Target, a carrier domain-containing protein from a Myxococcales bacterium (possibly one domain of it): MNELDKVALEALAARVAREPSALVPEQRLEEDLRLGSKGLFLLALEVGDALGRVMTFDALATIRTVGDFMALVRSAPTDDEAFQGEPVPSLVPSFVAASSG

Starting antibody Fv, numbered sequentially along each chain: VH: EVKLLESGPGLVQPSQTLSLTCTVSGFSLTNAAISWVRQPPGKGLEWIAAINNGGTTEYNSALKSRLSINRDTSKSQVFLKMNSLQTEDTAIYFCTRDKYQSPLDYWGPGTMVTVSS VL: DIQMTQSPPSLSASLGDKVTITCQASQDVDDILAWYQQKPGKAPRQLIRYVELLELGTPSRFSGSGSGRDFSFSISNVASEDIASYYCLQYYSGFTFGAGTKLEIK

Modelled complex:
């Protein structure tokens, strides 16, 4: 298990109050682990800080399982890769779609 | 290593124009917004202006008529001008970085501006 | 424009105390709120963003909570190095700091 996987898995496990070894790729984040969209967003921020990577709100809206989250972490760009030459939406942030409802 | 450093005139007279420069290193201005925040002696923090990674500007509404912000991305510099200075504009002026999902995460040490006759 | 009402303006605590600082926004800010520490003579340091997420290097005795318009920041087990001013920041629409809270140790 590489460094990305370890960081992501340990952070997820802590947030859902499970041992990392108890998490398997097929588990559904909301239905099985009770991790809603706000919790997933905060988890992604925590992991992104630790790894120097960016997981956008749009990307997070597409994932459903532990495996999906781990794959997103592996493919997420660094800060420099994600925003080279493009506007940063820092002045109009919003929480995950559930808050906008 | 992310760094921001403000430079300015120190002492200015009322009615003059303030010109401040924020020089950054360790990141590109095309990947982050820069904000200016001021703090009068013994008082709190007041956000005054920002320029985002695409060059779009925003200003504190109470100060907007006196402010302009520009940048030169090739020199890693952001420039703030404030017209018609008054003694109430005496403050430490900070520049600070704003990134996607991470507001005002790194700050310069600030530069003191005193507006006095 | 969004106003932030922060209280108290100052407080005095003994070492080991728990202290709580509050901020109220003039409108719902969708939990887009951060907390900053400023030690005397220094630039501010971000401690918390999105109400409750601790920045790397923020001690776990700091915490944030709240939602909508009403937010709290707490320090458990107050230590001498916590002598500072603390500010909330809404960044939902523009940037607005609270007026600040000065923490002193008895």
């Amino acid at each position: 298990m590489n460094e990305l996987d370890k960081v992501a898995l340990e952070a997820l496990a802590a947030r859902v109050a499970r041992e990392p070894s108890a998490l398997v790729p097929e588990q559904r984040l909301e239905e099985d682990l009770r991790l809603g969209s706000k919790g997933l967003f905060l988890l992604a921020l925590e992991v992104g800080d630790a790894l120097g990577r960016v997981m956008t709100f749009d990307a997070l809206a597409t994932i459903r399982t532990v495996g999906d989250f781990m794959a997103l972490v592996r493919s997420a760009p660094t800060d420099d890769e994600a925003f080279q030459g493009e506007p940063v939406p820092s002045l109009v942030p919003s929480f995950v779609a559930a808050s906008s409802g | 290593e992310v760094k921001l450093l403000e430079s300015g005139p120190g002492l200015v007279q009322p009615s003059q124009t303030l010109s401040l420069t924020c020089t950054v290193s360790g990141f590109s201005l095309t990947n982050a917004a820069i904000s200016w925040v001021r703090q009068p002696p013994g008082k709190g923090l007041e956000w005054i202006a920002a320029i985002n990674n695409g060059g779009t500007t925003e200003y504190n509404s109470a100060l907007k008529s006196r402010l302009s912000i520009n940048r030169d991305t090739s020199k890693s510099q952001v420039f703030l001008k404030m017209n018609s200075l008054q003694t109430e504009d005496t403050a430490i002026y900070f520049c600070t970085r704003d990134k996607y999902q991470s507001p005002l995460d790194y700050w310069g040490p600030g530069t003191m501006v005193t507006v006095s006759s | 424009d969004i106003q932030m009402t922060q209280s108290p303006p100052s407080l005095s605590a003994s070492l080991g105390d728990k202290v709580t600082i509050t901020c109220q926004a003039s409108q719902d800010v969708d939990d887009i709120l951060a907390w900053y520490q400023q030690k005397p003579g220094k630039a501010p340091r971000q401690l918390i963003r999105y109400v409750e997420l601790l920045e790397l290097g923020t001690p776990s005795r700091f915490s944030g909570s709240g939602s909508g318009r009403d937010f709290s920041f707490s320090i458990s087990n107050v230590a001498s190095e916590d002598i500072a001013s603390y500010y909330c920041l809404q960044y939902y629409s523009g940037f607005t700091f609270g007026a600040g809270t000065k923490l002193e140790i008895k």

The site spans helical target residues, including K38, F41, L42, L45, D49 and F57, and a long loop running from F83 to F95. All structures and binding outcomes here are computed, not measured. Each trial modifies the reference, the best design so far.

Trial 1. The heavy-chain Y100->R / light-chain D31->K variant is predicted to engage the target far less strongly than the reference. In CDR-H3, Y100 lies against target V54, T56, F57, F83 and P89; in CDR-L1, D31 forms a salt bridge with target K38. The variant has no reliable pose. Charge in a hydrophobic patch and lysine facing lysine are both plausible causes.

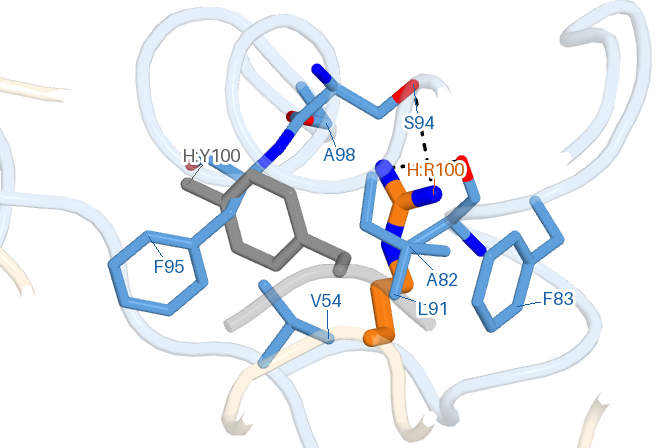
Heavy-chain Y100->R near target V54 and F83, with the old side chain gray, the new one orange and target residues blue. Here and below, any dashes link polar atoms that lie close in one sampled model; a bond that most other predictions lack is treated as absent in the text.

Trial 2. Predicted binding after heavy-chain Y100->G / light-chain L56->T is worse than the reference's. Glycine only grazes target P89, threonine gives up the CDR-L2 leucine's contact with target D49, and the binder shifts. Either loss of packing could be responsible.

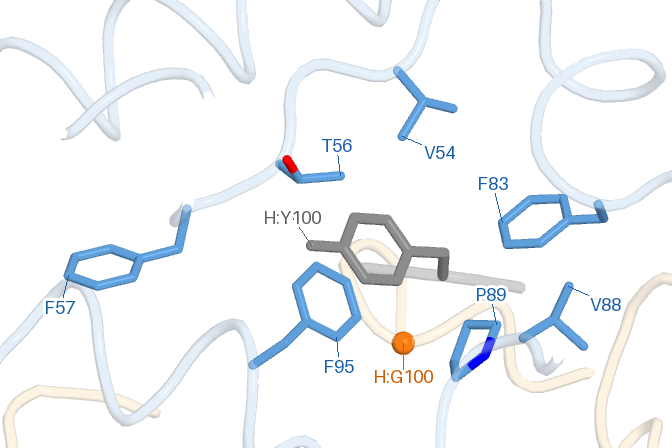
Heavy-chain Y100->G near target V54, F83 and P89.

Trial 3. The model says light-chain L53->G weakens the interface. This CDR-L2 leucine rests on target L45, whereas glycine just brushes target L42. A new salt bridge from light-chain E52 to target K38 apparently cannot replace the hydrophobic contact.

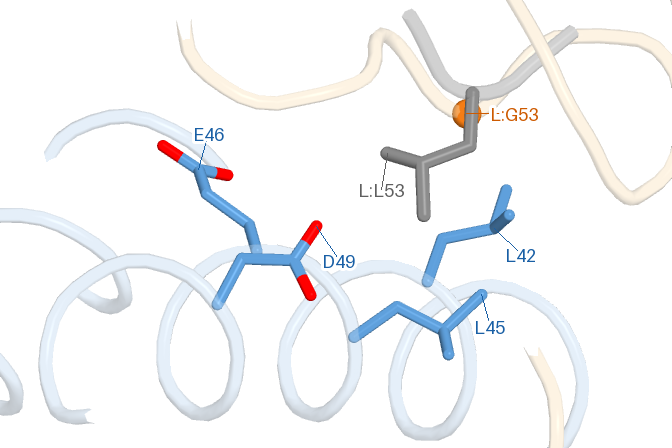
Light-chain L53->G near target L42 and L45.

Trial 4. The heavy-chain A33->L / light-chain D30->H / light-chain Y50->K variant is predicted to engage much less strongly than the reference. Originally, A33 (CDR-H1) skims target S90, D30 (CDR-L1) meets target F95, and Y50 (CDR-L2) covers target F41 and L45. No dependable pose emerges. Lysine seems ill suited to that nonpolar surface, but its effect is not isolated.

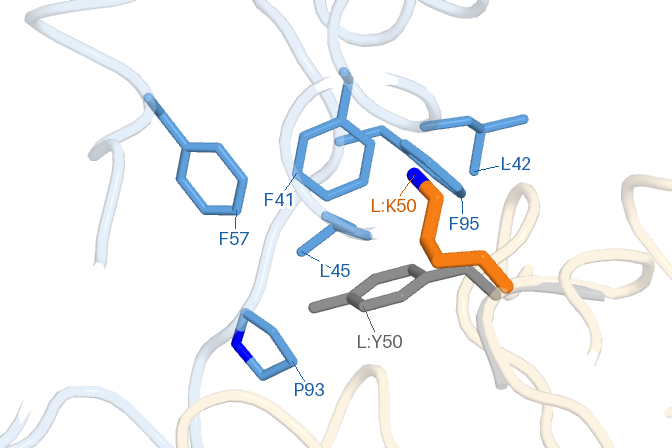
Light-chain Y50->K laid onto the earlier pose, near target F41 and L45.

Trial 5. Modelled binding after heavy-chain Y100->W is on par with the reference, which stays. The binder moves, and tryptophan only grazes target V54 and F57, losing tyrosine's packing and its hydrogen bond to the F57 backbone. The contacts do not explain this tolerance.

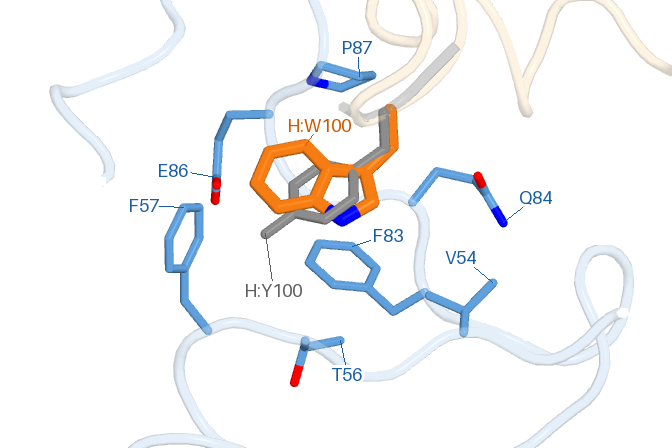
Heavy-chain Y100->W near target V54 and F57.

Trial 6. The model says heavy-chain Q101->Y / light-chain E55->S strengthens the interface, making this the reference. In CDR-H3, glutamine lay against target L45 and F57. In a shifted pose, tyrosine covers target F41, L45 and T56 and hydrogen-bonds to the F57 backbone. Serine removes a CDR-L2 negative charge close to target D49. Broader packing and reduced repulsion may both help.

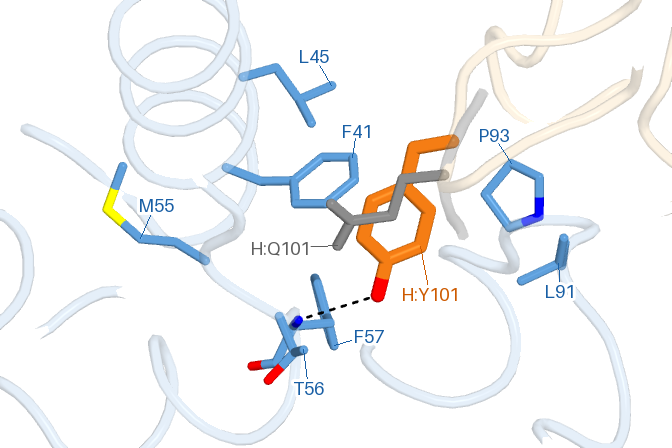
Heavy-chain Q101->Y near target F41, L45, T56 and F57.

Trial 7. The heavy-chain Y101->E / light-chain D30->Y / light-chain L56->R variant is expected to engage less strongly than the reference. Of tyrosine's partners, glutamate keeps only target L45, and its charge approaches target D79, both probably unfavorable changes. Y30 remains marginal, while R56 gains a hydrogen bond to the target D49 backbone.

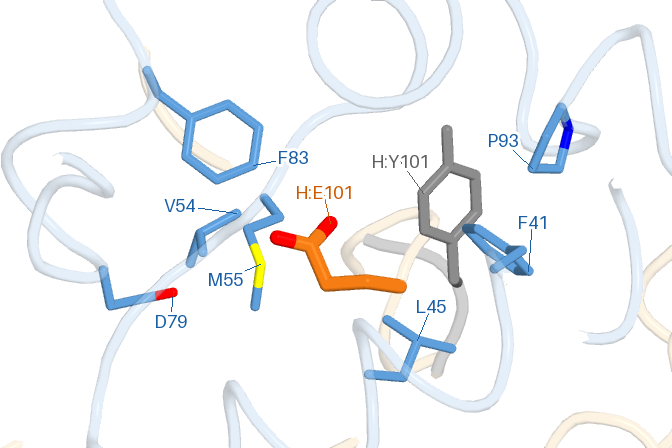
Heavy-chain Y101->E near target F41, L45 and D79.

Trial 8. Predicted binding after heavy-chain N31->L / Y101->V is worse than the reference's. Position 31 in CDR-H1 contacts target F83 either way. Valine retains target L45 but loses F41, T56 and the backbone hydrogen bond, suggesting that it is too short.

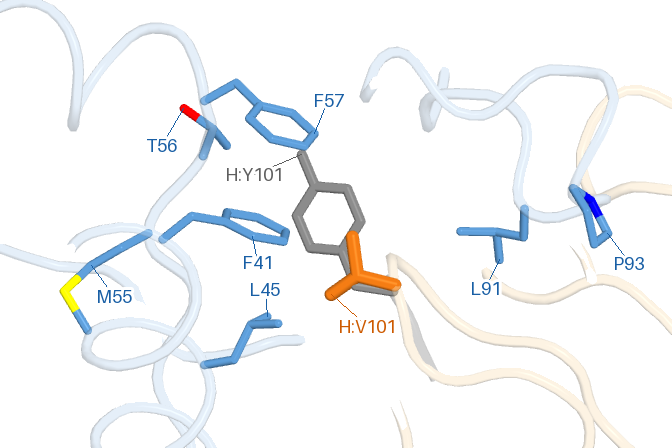
Heavy-chain Y101->V near target F41, L45 and F57.

Trial 9. The model says light-chain I32->A leaves interface strength about unchanged, so it is not adopted. Shortening this CDR-L1 residue removes its contact with target F95, but the pose adjusts and heavy-chain Y101 reaches that ring, perhaps compensating.

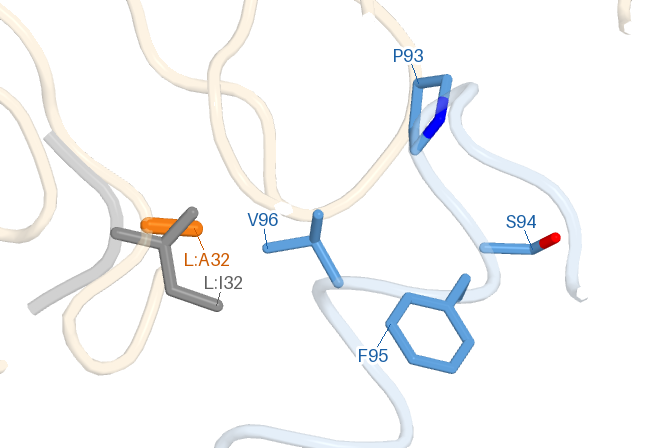
Light-chain I32->A near target P93 and F95.

Trial 10. The heavy-chain K99->N / light-chain Y92->V variant is predicted to engage less strongly than the reference. Neutral asparagine forfeits the CDR-H3 salt bridge to target D79, while position 92 in CDR-L3 has no stable contact either way. As the binder shifts, heavy-chain Y101 loses target F41 and its backbone hydrogen bond, which may add to the cost.

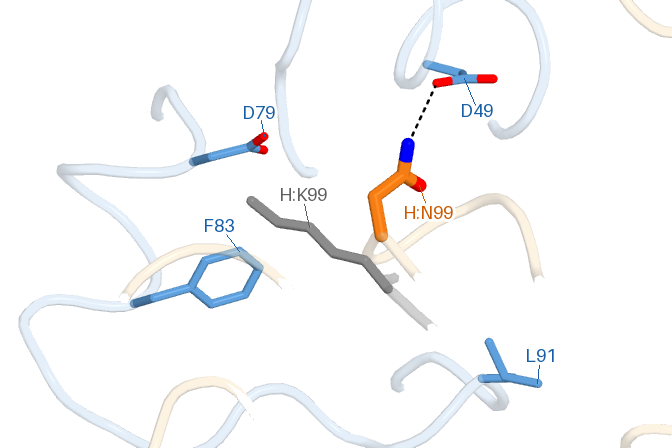
Heavy-chain K99->N near target D49 and D79.

Trial 11. Computed binding after heavy-chain Y100->I is better than the reference's, and the substitution is carried forward. Tyrosine contacted target V54, T56 and F83; isoleucine keeps only F83. A compact hydrophobe may fit better beside heavy-chain Y101, though the contacts alone do not explain the gain.

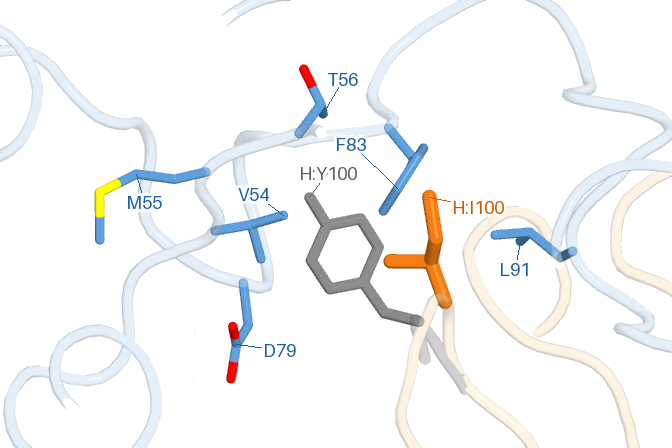
Heavy-chain Y100->I near target V54, T56 and F83.

Trial 12. The model says heavy-chain T30->V / light-chain R49->W / light-chain Y91->F weakens the interface. The framework arginine's salt bridge with target D49 gives way to tryptophan packing on target L45 and D49. Positions 30 (CDR-H1) and 91 (CDR-L3) make little or no contact before or after. The lost charge pair is a likely cause, although the pose also moves and heavy-chain Y101 leaves target F41.

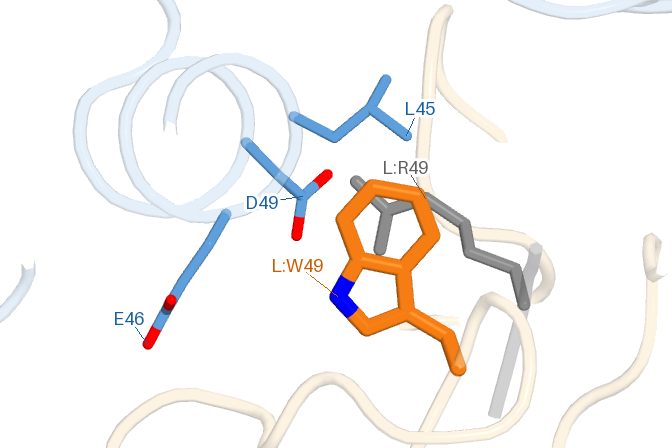
Light-chain R49->W near target L45 and D49.

Trial 13. The light-chain Y50->L variant is predicted to engage far less strongly than the reference. Leucine holds target F41 and L42 but misses L45, and heavy-chain K99 stops packing against target D79. Hydrophobicity alone seems insufficient here: the broad ring probably serves to span all three helical residues.

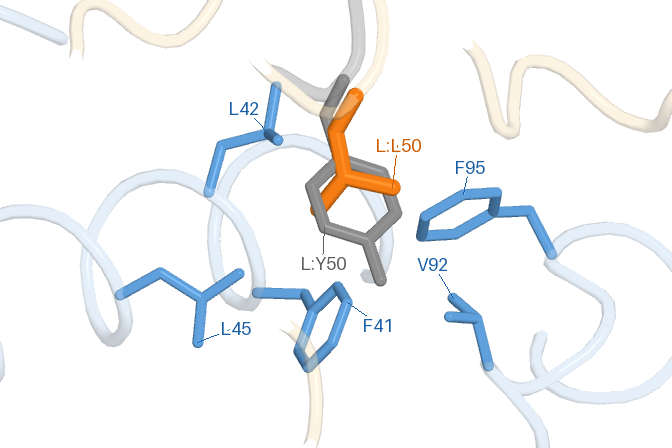
Light-chain Y50->L near target F41, L42 and L45.

Trial 14. Modelled binding after light-chain D31->N / Y92->R is worse than the reference's. Asparagine resembles aspartate in shape but lacks its charge, and the salt bridge to target K38 fades to a glancing contact. Position 92 is peripheral in both forms, so the lost bridge is the likelier cause.

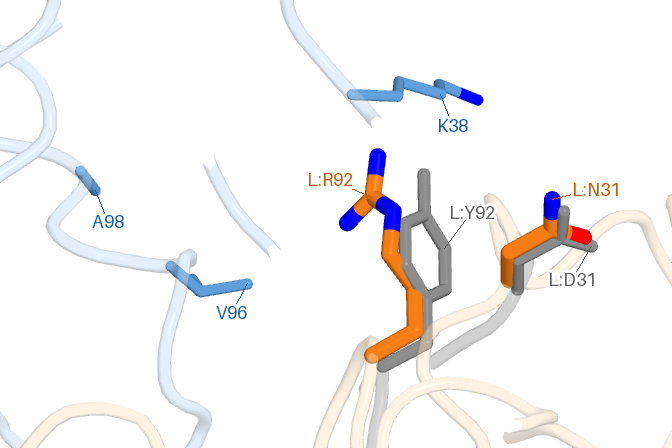
Light-chain D31->N / Y92->R near target K38 and V96.

Trial 15. The model says heavy-chain D98->Q / heavy-chain Y101->L / light-chain L53->H weakens the interface. Q98 in CDR-H3 gains packing and a backbone hydrogen bond at target L91, and H53 adds a hydrogen bond to target D49. L101 still covers target F41 and L45 but cannot hydrogen-bond to F57, and light-chain Y50 loses target L42. These losses may outweigh the additions.

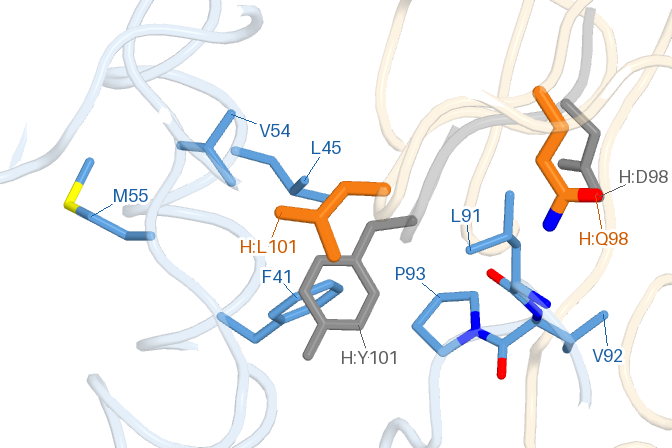
Heavy-chain Y101->L / D98->Q near target F41, L45 and L91.

Trial 16. The heavy-chain N53->Q variant is expected to engage about as strongly as the reference, which is retained. The longer CDR-H2 amide stays against target V88 but loses the hydrogen bond to its backbone and the contact with target L91. Those interactions appear dispensable.

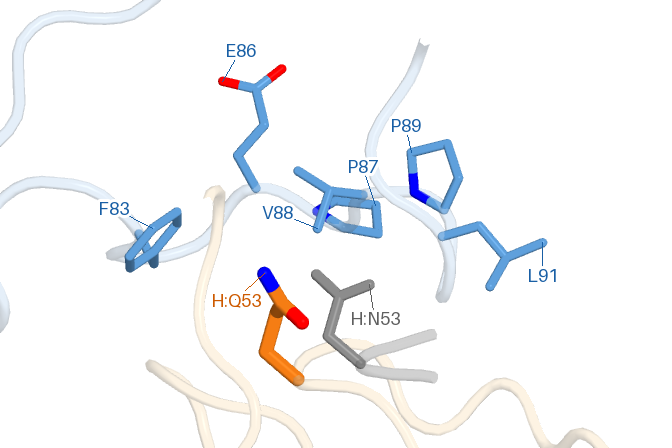
Heavy-chain N53->Q near target V88 and L91.

Trial 17. Predicted binding after heavy-chain D105->F / light-chain I32->A / light-chain L54->R is better than the reference's, and all three are kept. F105 (CDR-H3), like the aspartate, has no stable target contact; A32 now brushes target V92; R54 (CDR-L2) grazes target D49 as leucine did. The benefit may be indirect: in the shifted pose, heavy-chain K99 forms a salt bridge with target D49, and heavy-chain I100 and Y101 reach target P89. No single substitution can be credited.

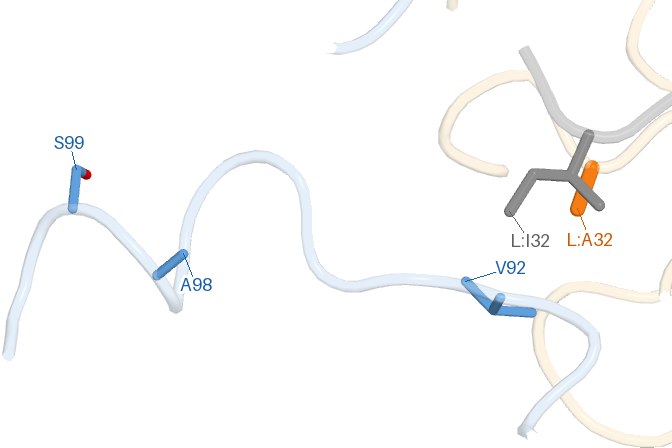
Light-chain I32->A near target V92 and A98.

Trial 18. The model says light-chain D30->A / Y50->G / Y92->F greatly weakens the interface. Glycine abandons tyrosine's packing on target F41, L42 and L45 and its hydrogen bond to the target L91 backbone. A30 picks up target V96, and F92 preserves contact with target V92. Given trial 13, removal of the Y50 ring is the probable main cause.

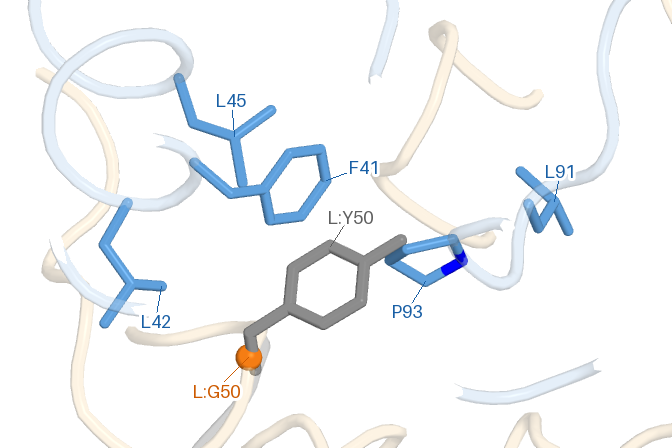
Light-chain Y50->G near target F41, L42, L45 and L91.

The best design comes from trial 17 and is predicted to bind far better than the start. It carries heavy-chain Y100->I / Q101->Y / D105->F and light-chain I32->A / L54->R / E55->S.

Final sequence: VH: EVKLLESGPGLVQPSQTLSLTCTVSGFSLTNAAISWVRQPPGKGLEWIAAINNGGTTEYNSALKSRLSINRDTSKSQVFLKMNSLQTEDTAIYFCTRDKIYSPLFYWGPGTMVTVSS VL: DIQMTQSPPSLSASLGDKVTITCQASQDVDDALAWYQQKPGKAPRQLIRYVELRSLGTPSRFSGSGSGRDFSFSISNVASEDIASYYCLQYYSGFTFGAGTKLEIK

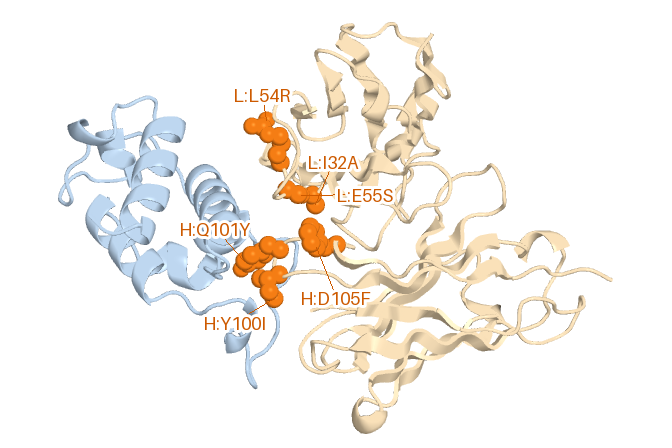
The final complex, with the target pale blue, the binder pale orange and side chains that differ from the start as orange spheres.

The predictions favor covering target F41, L42 and L45 with tyrosines at light-chain 50 and heavy-chain 101, both of which also hydrogen-bond to target backbone, supported by leucine at light-chain 53. At heavy-chain 100, facing target V54, F83, V88 and P89, they prefer isoleucine to a large aromatic.

Around this core they favor complementary charges, though these are tested only in combined substitutions: light-chain D31 opposite target K38, and light-chain R49 and heavy-chain K99 opposite target D49. Light-chain 32 and heavy-chain 53 tolerate some change. They argue against shrinking either core tyrosine, putting glycine or charge at the hydrophobic contacts, removing the salt bridges, and placing acidic side chains beside target D49 or D79.